The starting design was a nanobody (VHH) directed at a non-heme iron oxygenase ferredoxin subunit from Anaerolineae, possibly a single domain of that protein. All structures and binding effects described here were computed, and none was observed in an experiment. Residues are numbered sequentially along each chain, without an antibody numbering scheme.

Target sequence: MAKQFVTFCNVDEIAPGQREVFDLDRLSVLVLNVEGQFFAVENMCSHEEYELAEGEVMGCCTLECPKHGATFDMRSGEALTAPAYQPIQVFRTRVVDGELQVELDI

Starting design: QVQLQESGGGLVQAGGSLRLSCKASGIILSLYITTWYRQAPGKERELVALINPKGQPLTVDSVKGRFTISRDNVQNTVYLEMNNLKPEDTAVYYCNAYNRRTKDDYWGQGTQVTVSS

A model of the two together, with the target as the first chain:
Amino acid sequence: MAKQFVTFCNVDEIAPGQREVFDLDRLSVLVLNVEGQFFAVENMCSHEEYELAEGEVMGCCTLECPKHGATFDMRSGEALTAPAYQPIQVFRTRVVDGELQVELDI
Amino acid sequence: QVQLQESGGGLVQAGGSLRLSCKASGIILSLYITTWYRQAPGKERELVALINPKGQPLTVDSVKGRFTISRDNVQNTVYLEMNNLKPEDTAVYYCNAYNRRTKDDYWGQGTQVTVSS
């Protein structure tokens, strides 16, 4: 299927510093609001099958896996530190008419 | 015994409305991701809408503003309200209940929706 933007929620439902997990049938997406900027990432560490939902955000854009401390760039999905060497999937976000939308290939 | 029973399909003219129901027995739908898929003849099955345990809905762009998914936990039923139907919505609609942790994956038998021009 082609990629398309899908409305996940109203932007006010995820305040700055907050996050939310959106479980889809075959994909879990973690959405984070970091000081007014939205990031959407696959809610699964690439090193081990462990959810990223409780991971620490470091600086503007780095997400740490809570199990083994692997870190990822939330903009690109790139694995930044061991033990992860594979990227995680990241998704484009946008705000249209007060709606937070995430680009999915569904 | 787990069963998902779809109902509410039928023949309708373009611009019309239908409400599909997916009633479950043997499981509690609020513990599952409940998804409506559809499959037209000769096409791949495609996701239309889902509602997760938290009650968050998601609909694909092609039906946004026309279709609404909801769940009634008392009736253990998920609904797909389909408005402003178009001939391209013609398909067999399937209900799926999936739990990502247990890998339980249940399907209904489908209900036909036919939209005439």

The nanobody sat against several strands of the target and an adjoining loop. Its Ile33 (CDR1), Leu50 (CDR2) and Tyr98 (CDR3) lay against the target's Asp23–Asp25 stretch, where framework Tyr37 hydrogen-bonded to Asp25. In CDR2, Lys54 and Gln56 engaged target Glu20, Val21 and Phe22, while Leu58 covered target Val6, Phe8 and Leu24. The binder's Arg100 and Lys64 formed salt bridges with target Asp23 and Glu99, respectively. Each trial altered the working design, meaning the best design up to that point.

## Trial 1: I33L + L50F + L58H + Y98A

Binder Ile33 had touched target Asp23, Leu24 and Asp25, and Leu50 had touched target Leu24. Binder Leu58 had covered target Val6, Phe8 and Leu24, with Tyr98 against target Asp25. Replacing them together was predicted to weaken binding greatly, and the starting design was kept. No reliable pose emerged. Reshaping so much of the surface around target Leu24 probably spoiled the fit, but no single substitution could be blamed.

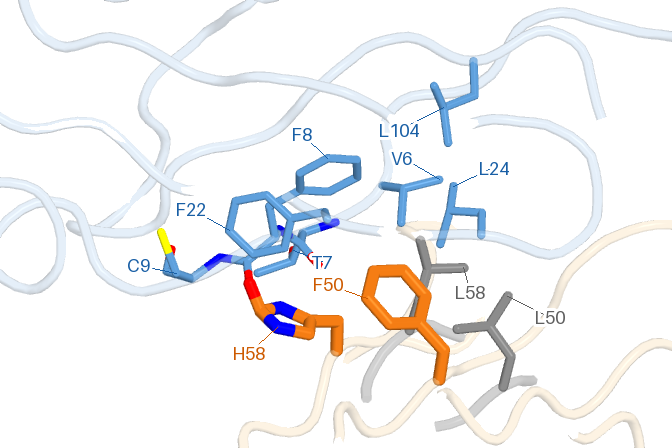
L58H and L50F near target Val6, Phe8, Phe22 and Leu24, with old side chains in gray, new ones in orange and target residues in blue. Here and below, any dashes link polar atoms that lie close in one sampled model; the discussion ignores those that don't recur across predictions.

## Trial 2: T34V + K103R

Neither Thr34 in CDR1 nor Lys103 in CDR3 had made steady contact with the target. The variant was expected to be a stronger binder and became the working design. The new side chains also stayed clear of the target, so the contacts did not explain the gain.

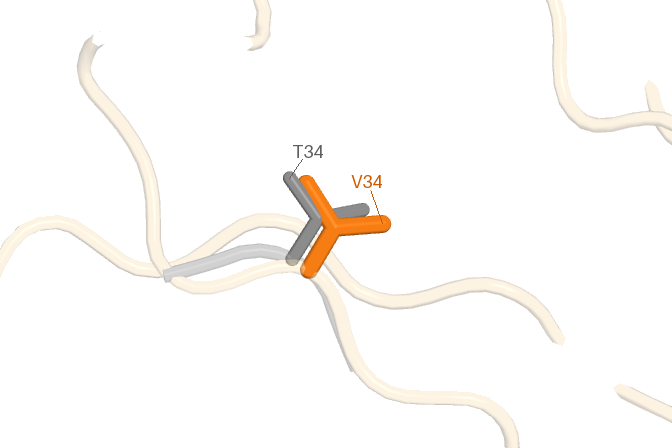
T34V, with no target residue close enough to be drawn.

## Trial 3: P57K

Pro57 in CDR2 had no persistent target contact. With lysine there, the modelled interaction got stronger, and the substitution was carried forward. Lys57 formed no steady contact either, although binder Arg100 gained a salt bridge with target Glu51. A freer backbone or added positive charge near an acidic target may have helped, but the contacts established neither.

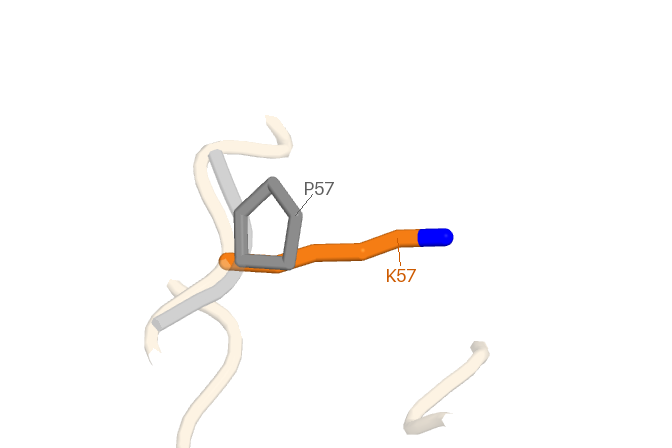
P57K, with no target residue near enough to appear.

## Trial 4: I33R

This substitution put a long, charged side chain where binder Ile33 had rested against target Asp23, Leu24 and Asp25. It was predicted to be strongly deleterious and was dropped. The variant could not be placed with confidence. Although the target's aspartates might seem to invite arginine, the position probably needed a compact nonpolar group to fit beside target Leu24.

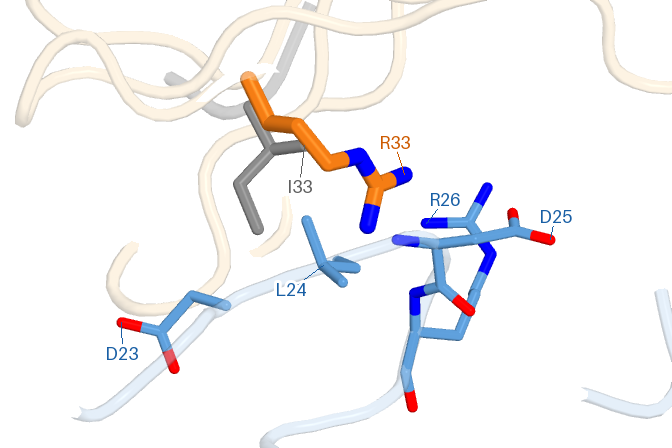
I33R beside target Asp23, Leu24, Asp25 and Arg26.

## Trial 5: T35R + L50F + N96I + R100D

Binder Thr35 and Asn96 had only grazed target Asp25. Leu50 had contacted target Leu24, and Arg100 had paired with target Asp23 and Glu51. The variant was expected to be a much weaker binder and was not retained. Its pose was uncertain. Crowding around target Leu24 and Asp25 was a plausible cause, as was repulsion between binder Asp100 and the nearby acids, but these could not be separated.

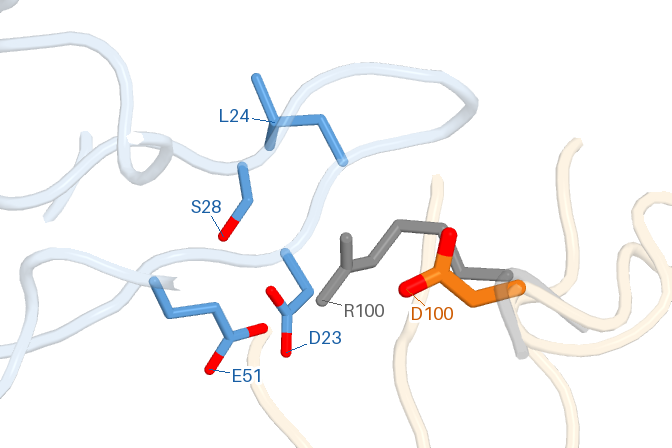
R100D, laid onto the working design's pose, near target Asp23, Leu24, Ser28 and Glu51.

## Trial 6: R100P

Arg100 in CDR3, which bridged to target Asp23 and Glu51, was changed to proline. The substitution was predicted to be neutral, and the working design stood. Pro100 had no steady target contact. Binder Leu50 gained contact with target Asp25 as Ile33 and Tyr98 lost it, and Leu58 left target Phe8. The arginine's salt bridges apparently contributed little overall, as is common when charged groups can be satisfied by water instead.

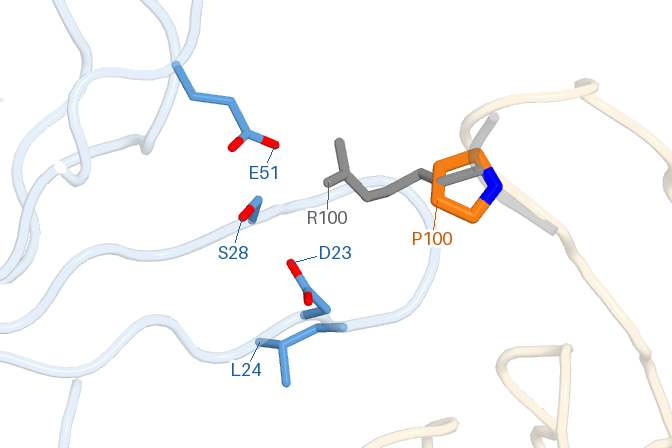
R100P near target Asp23, Leu24, Ser28 and Glu51.

## Trial 7: R100Y

Tyrosine next replaced binder Arg100 and its charge pairing with target Asp23 and Glu51. Predicted binding was essentially unchanged, so arginine stayed. Tyr100 lay along target Arg26, Leu27 and Ser28, while binder Ile33 and Tyr98 lost touch with target Asp25. Since proline had done about as well without steady contacts, the ring's new packing probably added little.

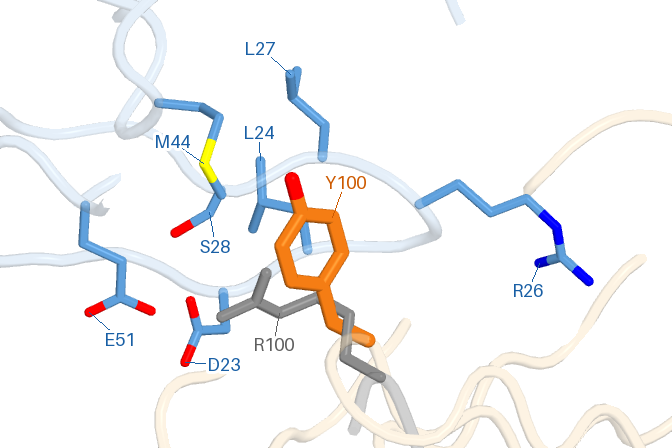
R100Y among target Asp23, Arg26, Leu27, Ser28 and Glu51.

## Trial 8: Y98W + R100Y

Binder Tyr98 had lain against target Asp25 and Arg26, and Arg100 had paired with target Asp23 and Glu51. The modelled interaction got neither stronger nor weaker, and the pair was not adopted. Both new rings contacted target Arg26, and binder Leu50 met target Asp25 in place of Ile33. This edge of the interface seemed to accommodate larger aromatic groups without rewarding them.

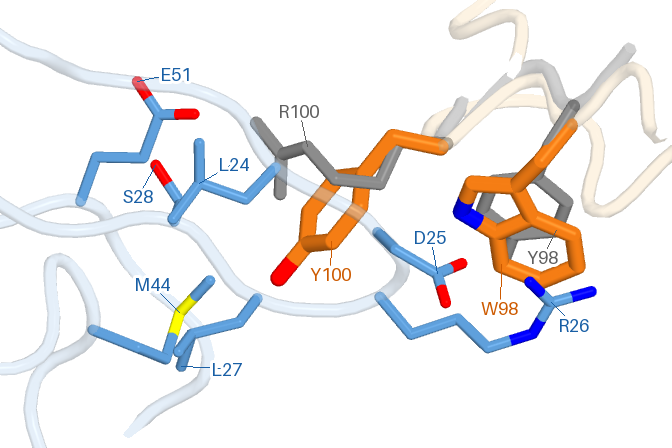
R100Y and Y98W near target Asp25, Arg26, Leu27 and Ser28.

## Trial 9: K54N

Lys54 in CDR2 had formed a salt bridge with target Glu20 and a hydrogen bond to the backbone of target Val21. Asparagine was predicted to weaken binding sharply, and lysine was kept. Asn54 merely brushed target Asp23, and binder Arg100 lost its bridge to target Glu51. The shorter, uncharged side chain evidently could not replace lysine's reach and charge. Unlike Arg100, Lys54 appeared to be an anchor.

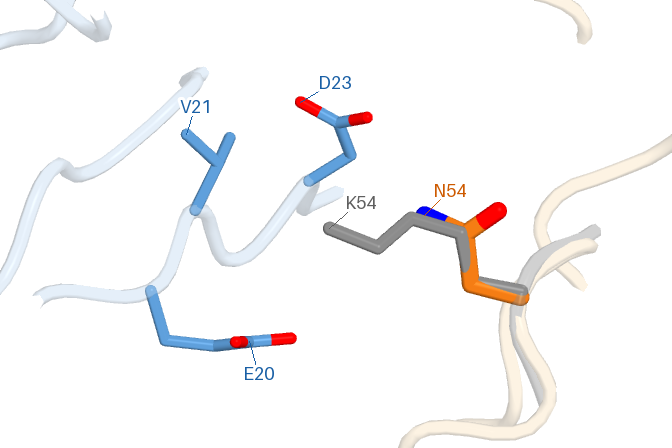
K54N beside target Glu20, Val21 and Asp23.

## Trial 10: Y98F

This substitution removed the hydroxyl from binder Tyr98, whose side chain met target Asp25 and Arg26. It was predicted to be neutral and was not carried forward. Phe98 still contacted target Asp25 but no longer Arg26, and binder Arg100 parted from target Glu51. The hydroxyl therefore seemed dispensable.

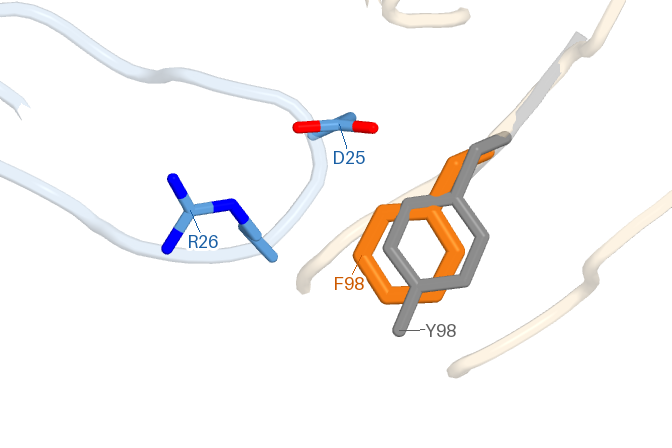
Y98F next to target Asp25 and Arg26.

## Trial 11: L50Q + N52H + T59K + Y98F

In CDR2, Leu50 had touched target Leu24, Asn52 had hydrogen-bonded to the backbone of target Asp23, and Thr59 had grazed target Val6. Binder Tyr98 had met target Asp25 and Arg26. The variant was predicted to bind far more weakly and was discarded. No dependable pose was found. Because Y98F alone had been neutral, the CDR2 changes were the likelier cause, perhaps through lost nonpolar packing or a disrupted backbone hydrogen bond.

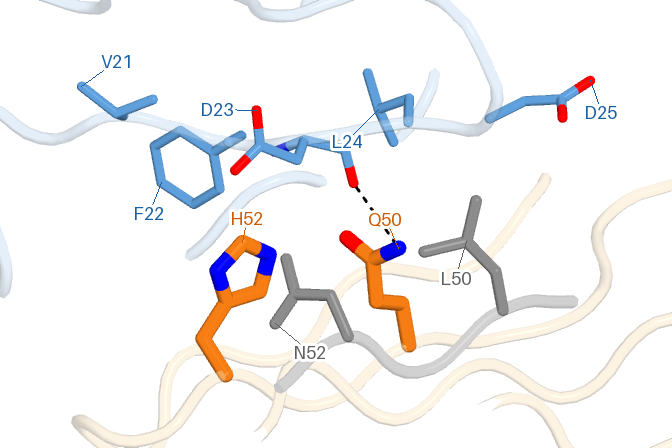
L50Q and N52H along target Val21 through Asp25.

## Trial 12: R101D + D104V

Arg101 and Asp104 both lay in CDR3 without lasting target contacts. Together the substitutions were predicted to strengthen binding, and they entered the working design. Neither new residue engaged the target steadily. Elsewhere, binder Thr59 and Asp61 formed backbone-to-backbone hydrogen bonds with target Thr7 and Phe5, respectively, and Asp61 also rested against Phe5. Binder Arg100 lost target Glu51. The pairing along the target strand may have supplied the gain, although how CDR3 promoted it was unclear.

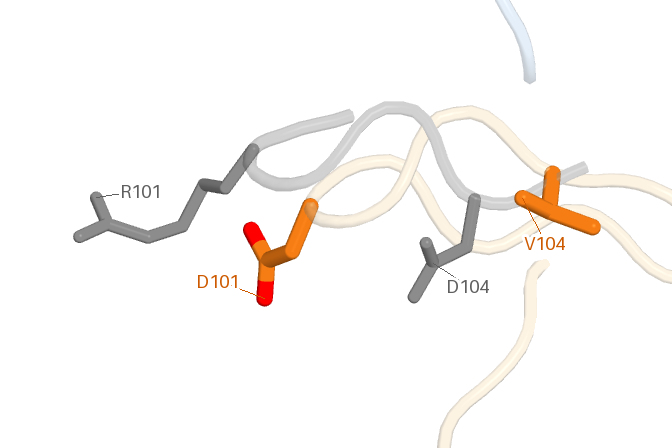
R101D and D104V, with no target residue close enough to be shown.

## Trial 13: L50E + K57R

Binder Leu50 had lain against target Leu24, while Lys57 now made glancing contact with target Thr7 and Phe8. The pair was predicted to be severely deleterious and was rejected. The model gave no trustworthy pose. L50E was the more probable cause, since it placed a carboxylate against a leucine and near target Asp23 and Asp25, whereas K57R preserved charge. Neither was tested alone.

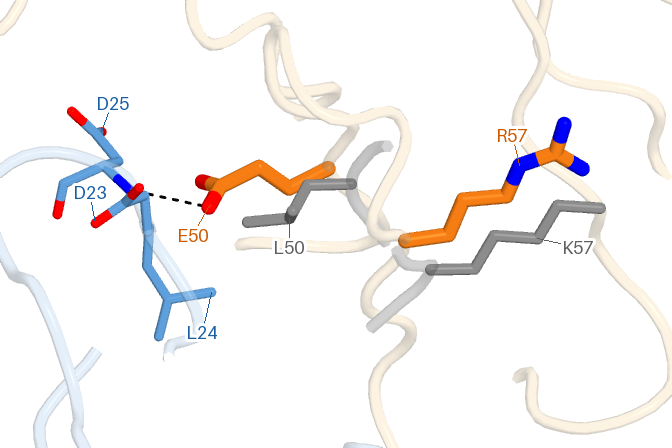
L50E and K57R, shown with target Asp23, Leu24 and Asp25.

## Trial 14: I33M + Y98F

Binder Ile33 had touched target Asp23 through Asp25, and Tyr98 had touched target Asp25 and Arg26. The modelled interaction got much weaker, leaving the working design unchanged. Met33 kept isoleucine's partners, but Phe98 retained only Arg26. Binder Tyr37 lost its hydrogen bond to target Asp25, and the backbone pairing with target Phe5 and Thr7 disappeared, although binder Val60 reached target Gln4. Given the earlier neutrality of Y98F, the longer methionine probably displaced the binder.

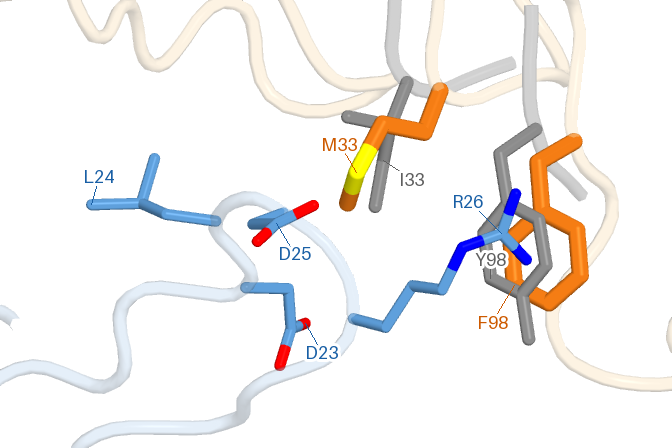
I33M and Y98F against target Asp23, Leu24, Asp25 and Arg26.

## Trial 15: L31D + I33V + P53T + T59S

Binder Leu31 (CDR1) and Pro53 (CDR2) had no steady target contacts. Ile33 had touched target Asp23 through Asp25, and Thr59 had paired with target Thr7 through its backbone. The variant was predicted to bind more tightly and became the working design. Val33 kept target Leu24 and Asp25, Ser59 preserved the backbone bond, and Asp31 and Thr53 stayed off the target. Binder Gln56 lost a hydrogen bond to the backbone of target Asp23. Valine fitted the apparent preference for a compact, branched residue at position 33, but the contacts did not explain the gain, and no substitution could be credited individually.

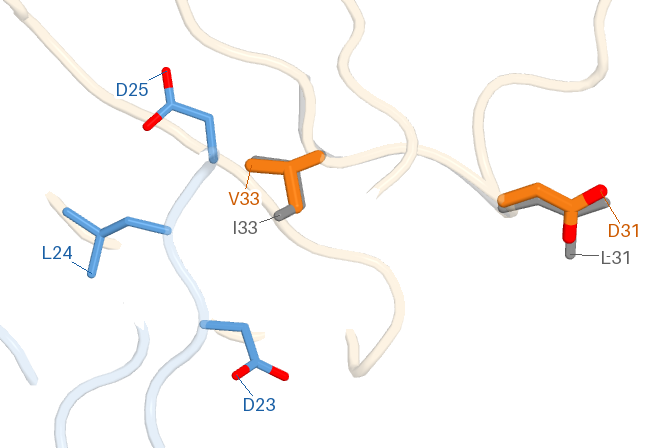
I33V and L31D, shown with target Asp23, Leu24 and Asp25.

## Trial 16: V33P + N52A + L58I + S59R

Binder Val33 had contacted target Leu24 and Asp25, and Leu58 had covered target Val6, Phe8 and Leu24. Binder Asn52 and Ser59 had bonded to the backbone of target Asp23 and Thr7, respectively. The result was expected to be a far weaker binder and was set aside.

Pro33 and Ile58 kept the same partners, and Arg59 retained the backbone bond while adding packing with target Thr7 and a salt bridge with target Glu99. Binder Leu50 and Arg100 gained contact with target Asp25. However, Ala52 only skimmed target Asp23, and binder Glu44, Glu46 and Lys54 lost hydrogen bonds to target Met1, Gln4 and Val21, respectively. These losses may have outweighed the additions, though the responsible substitution was not isolated.

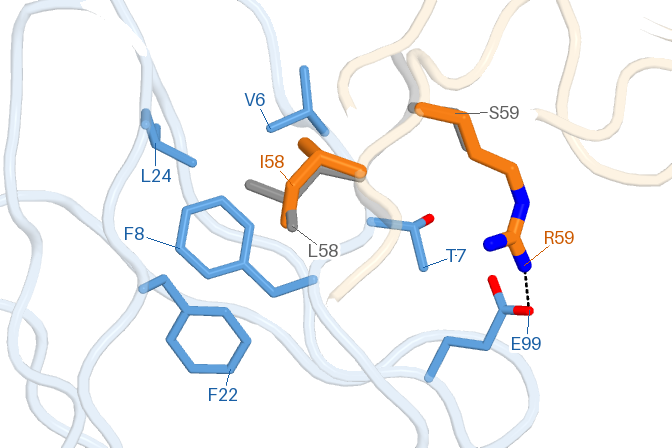
L58I and S59R near target Val6, Thr7, Phe8, Leu24 and Glu99.

## Trial 17: N52F + Y98F

Binder Asn52 had hydrogen-bonded to the backbone of target Asp23, and Tyr98 had rested against target Asp25 and Arg26. A large weakening of binding was predicted, and neither substitution was kept. The complex had no well-defined pose. N52F was the likelier cause, because phenylalanine adds bulk and its side chain cannot form that hydrogen bond. The histidine and alanine variants were consistent with this reading, though they too carried other changes.

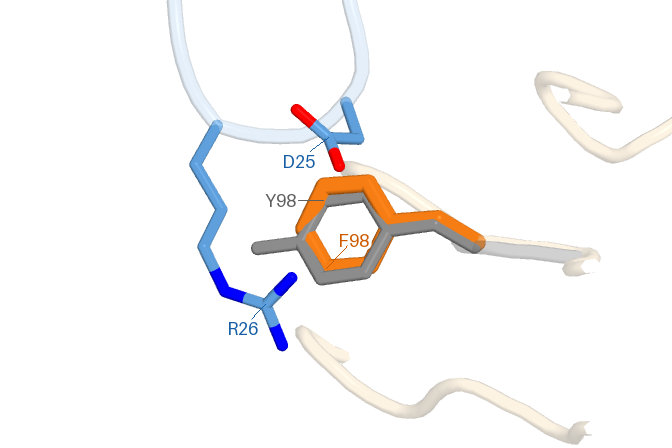
Y98F, laid onto the working design's pose, beside target Asp25 and Arg26.

## Trial 18: S59G + Y98F

Binder Ser59 had paired through its backbone with target Thr7, and Tyr98 had contacted target Asp25 and Arg26. The variant was predicted to bind about as tightly as the working design, which was retained. Gly59 and Phe98 preserved those contacts, suggesting that the pairing at position 59 needed no side chain. Elsewhere, binder Lys64 settled against target Glu99, Arg103 approached the like-charged target Arg26, and Glu44 lost its bond to target Met1.

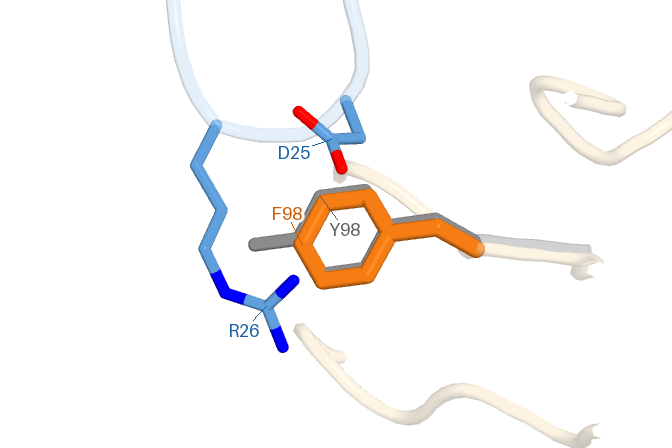
Y98F alongside target Asp25 and Arg26.

## Trial 19: L58M + Y98F

Binder Leu58 had covered target Val6, Phe8 and Leu24, with Tyr98 against target Asp25 and Arg26. The combination was predicted to be neutral and was not adopted. Met58 exchanged target Val6 for Phe22, Phe98 kept both partners, and binder Gln56 regained its bond to the backbone of target Asp23. The hydrophobic patch apparently accepted a flexible nonpolar side chain about as well as leucine.

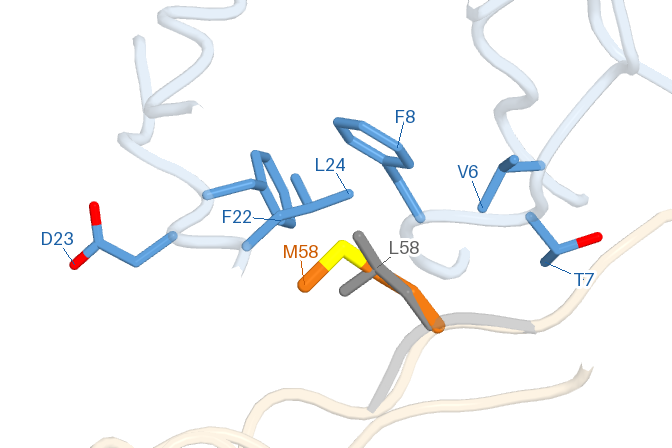
L58M among target Val6, Phe8, Phe22 and Leu24.

## The final design

The best design came from trial 15 and carried L31D + I33V + T34V + P53T + P57K + T59S + R101D + K103R + D104V. It was expected to be a much stronger binder than the starting design, and its interface was predicted with confidence.

Final design: QVQLQESGGGLVQAGGSLRLSCKASGIILSDYVVTWYRQAPGKERELVALINTKGQKLSVDSVKGRFTISRDNVQNTVYLEMNNLKPEDTAVYYCNAYNRDTRVDYWGQGTQVTVSS

Most of these substitutions lay outside steady contact with the target, while the original core was largely preserved. The framework also contributed. Binder Glu44, Glu46 and Leu47 met target Met1, Gln4 and Ile106, respectively, Asp61 engaged target Phe5, Arg94 and Gln101, and Lys64 paired with target Asp97 and Glu99. In CDR3, Asp105 formed a salt bridge with target Arg26.

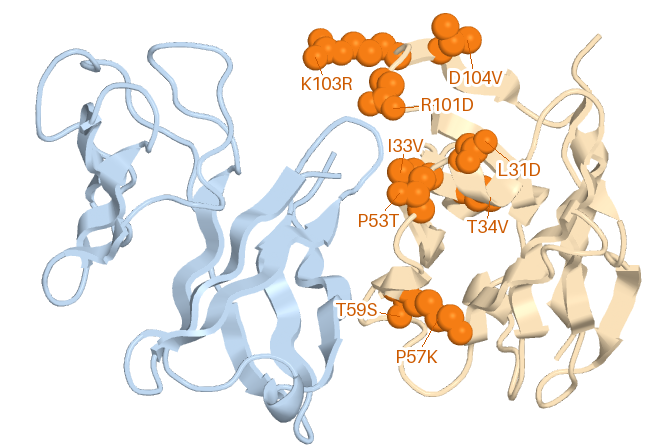
The whole final complex, with the target in pale blue, the binder in pale orange and side chains that differ from the start as orange spheres.

## What the predictions favor

The predictions favored nonpolar side chains around target Leu24 and the neighboring Val6 and Phe8: compact valine or isoleucine at binder position 33, leucine at 50, and leucine or methionine at 58. They also favored polar groups that meet the target's exposed backbone and acids, namely binder Lys54 at target Glu20 and Val21, Asn52 at Asp23, and Tyr37 at Asp25. Backbone pairing of binder positions 59 and 61 with target Thr7 and Phe5 accompanied the stronger predicted binders, and threonine, serine or glycine served at 59. CDR3 was more permissive, accepting any of the aromatic residues tried at 98 and arginine, proline or tyrosine at 100.

The changes to avoid, by these predictions, were a long side chain at binder position 33 and loss of the lysine at 54. Replacing Leu50 or Asn52 also looked costly, although that evidence came only from combined substitutions. Despite the target's many acids, adding positive charge at the interface was no dependable route to tighter predicted binding.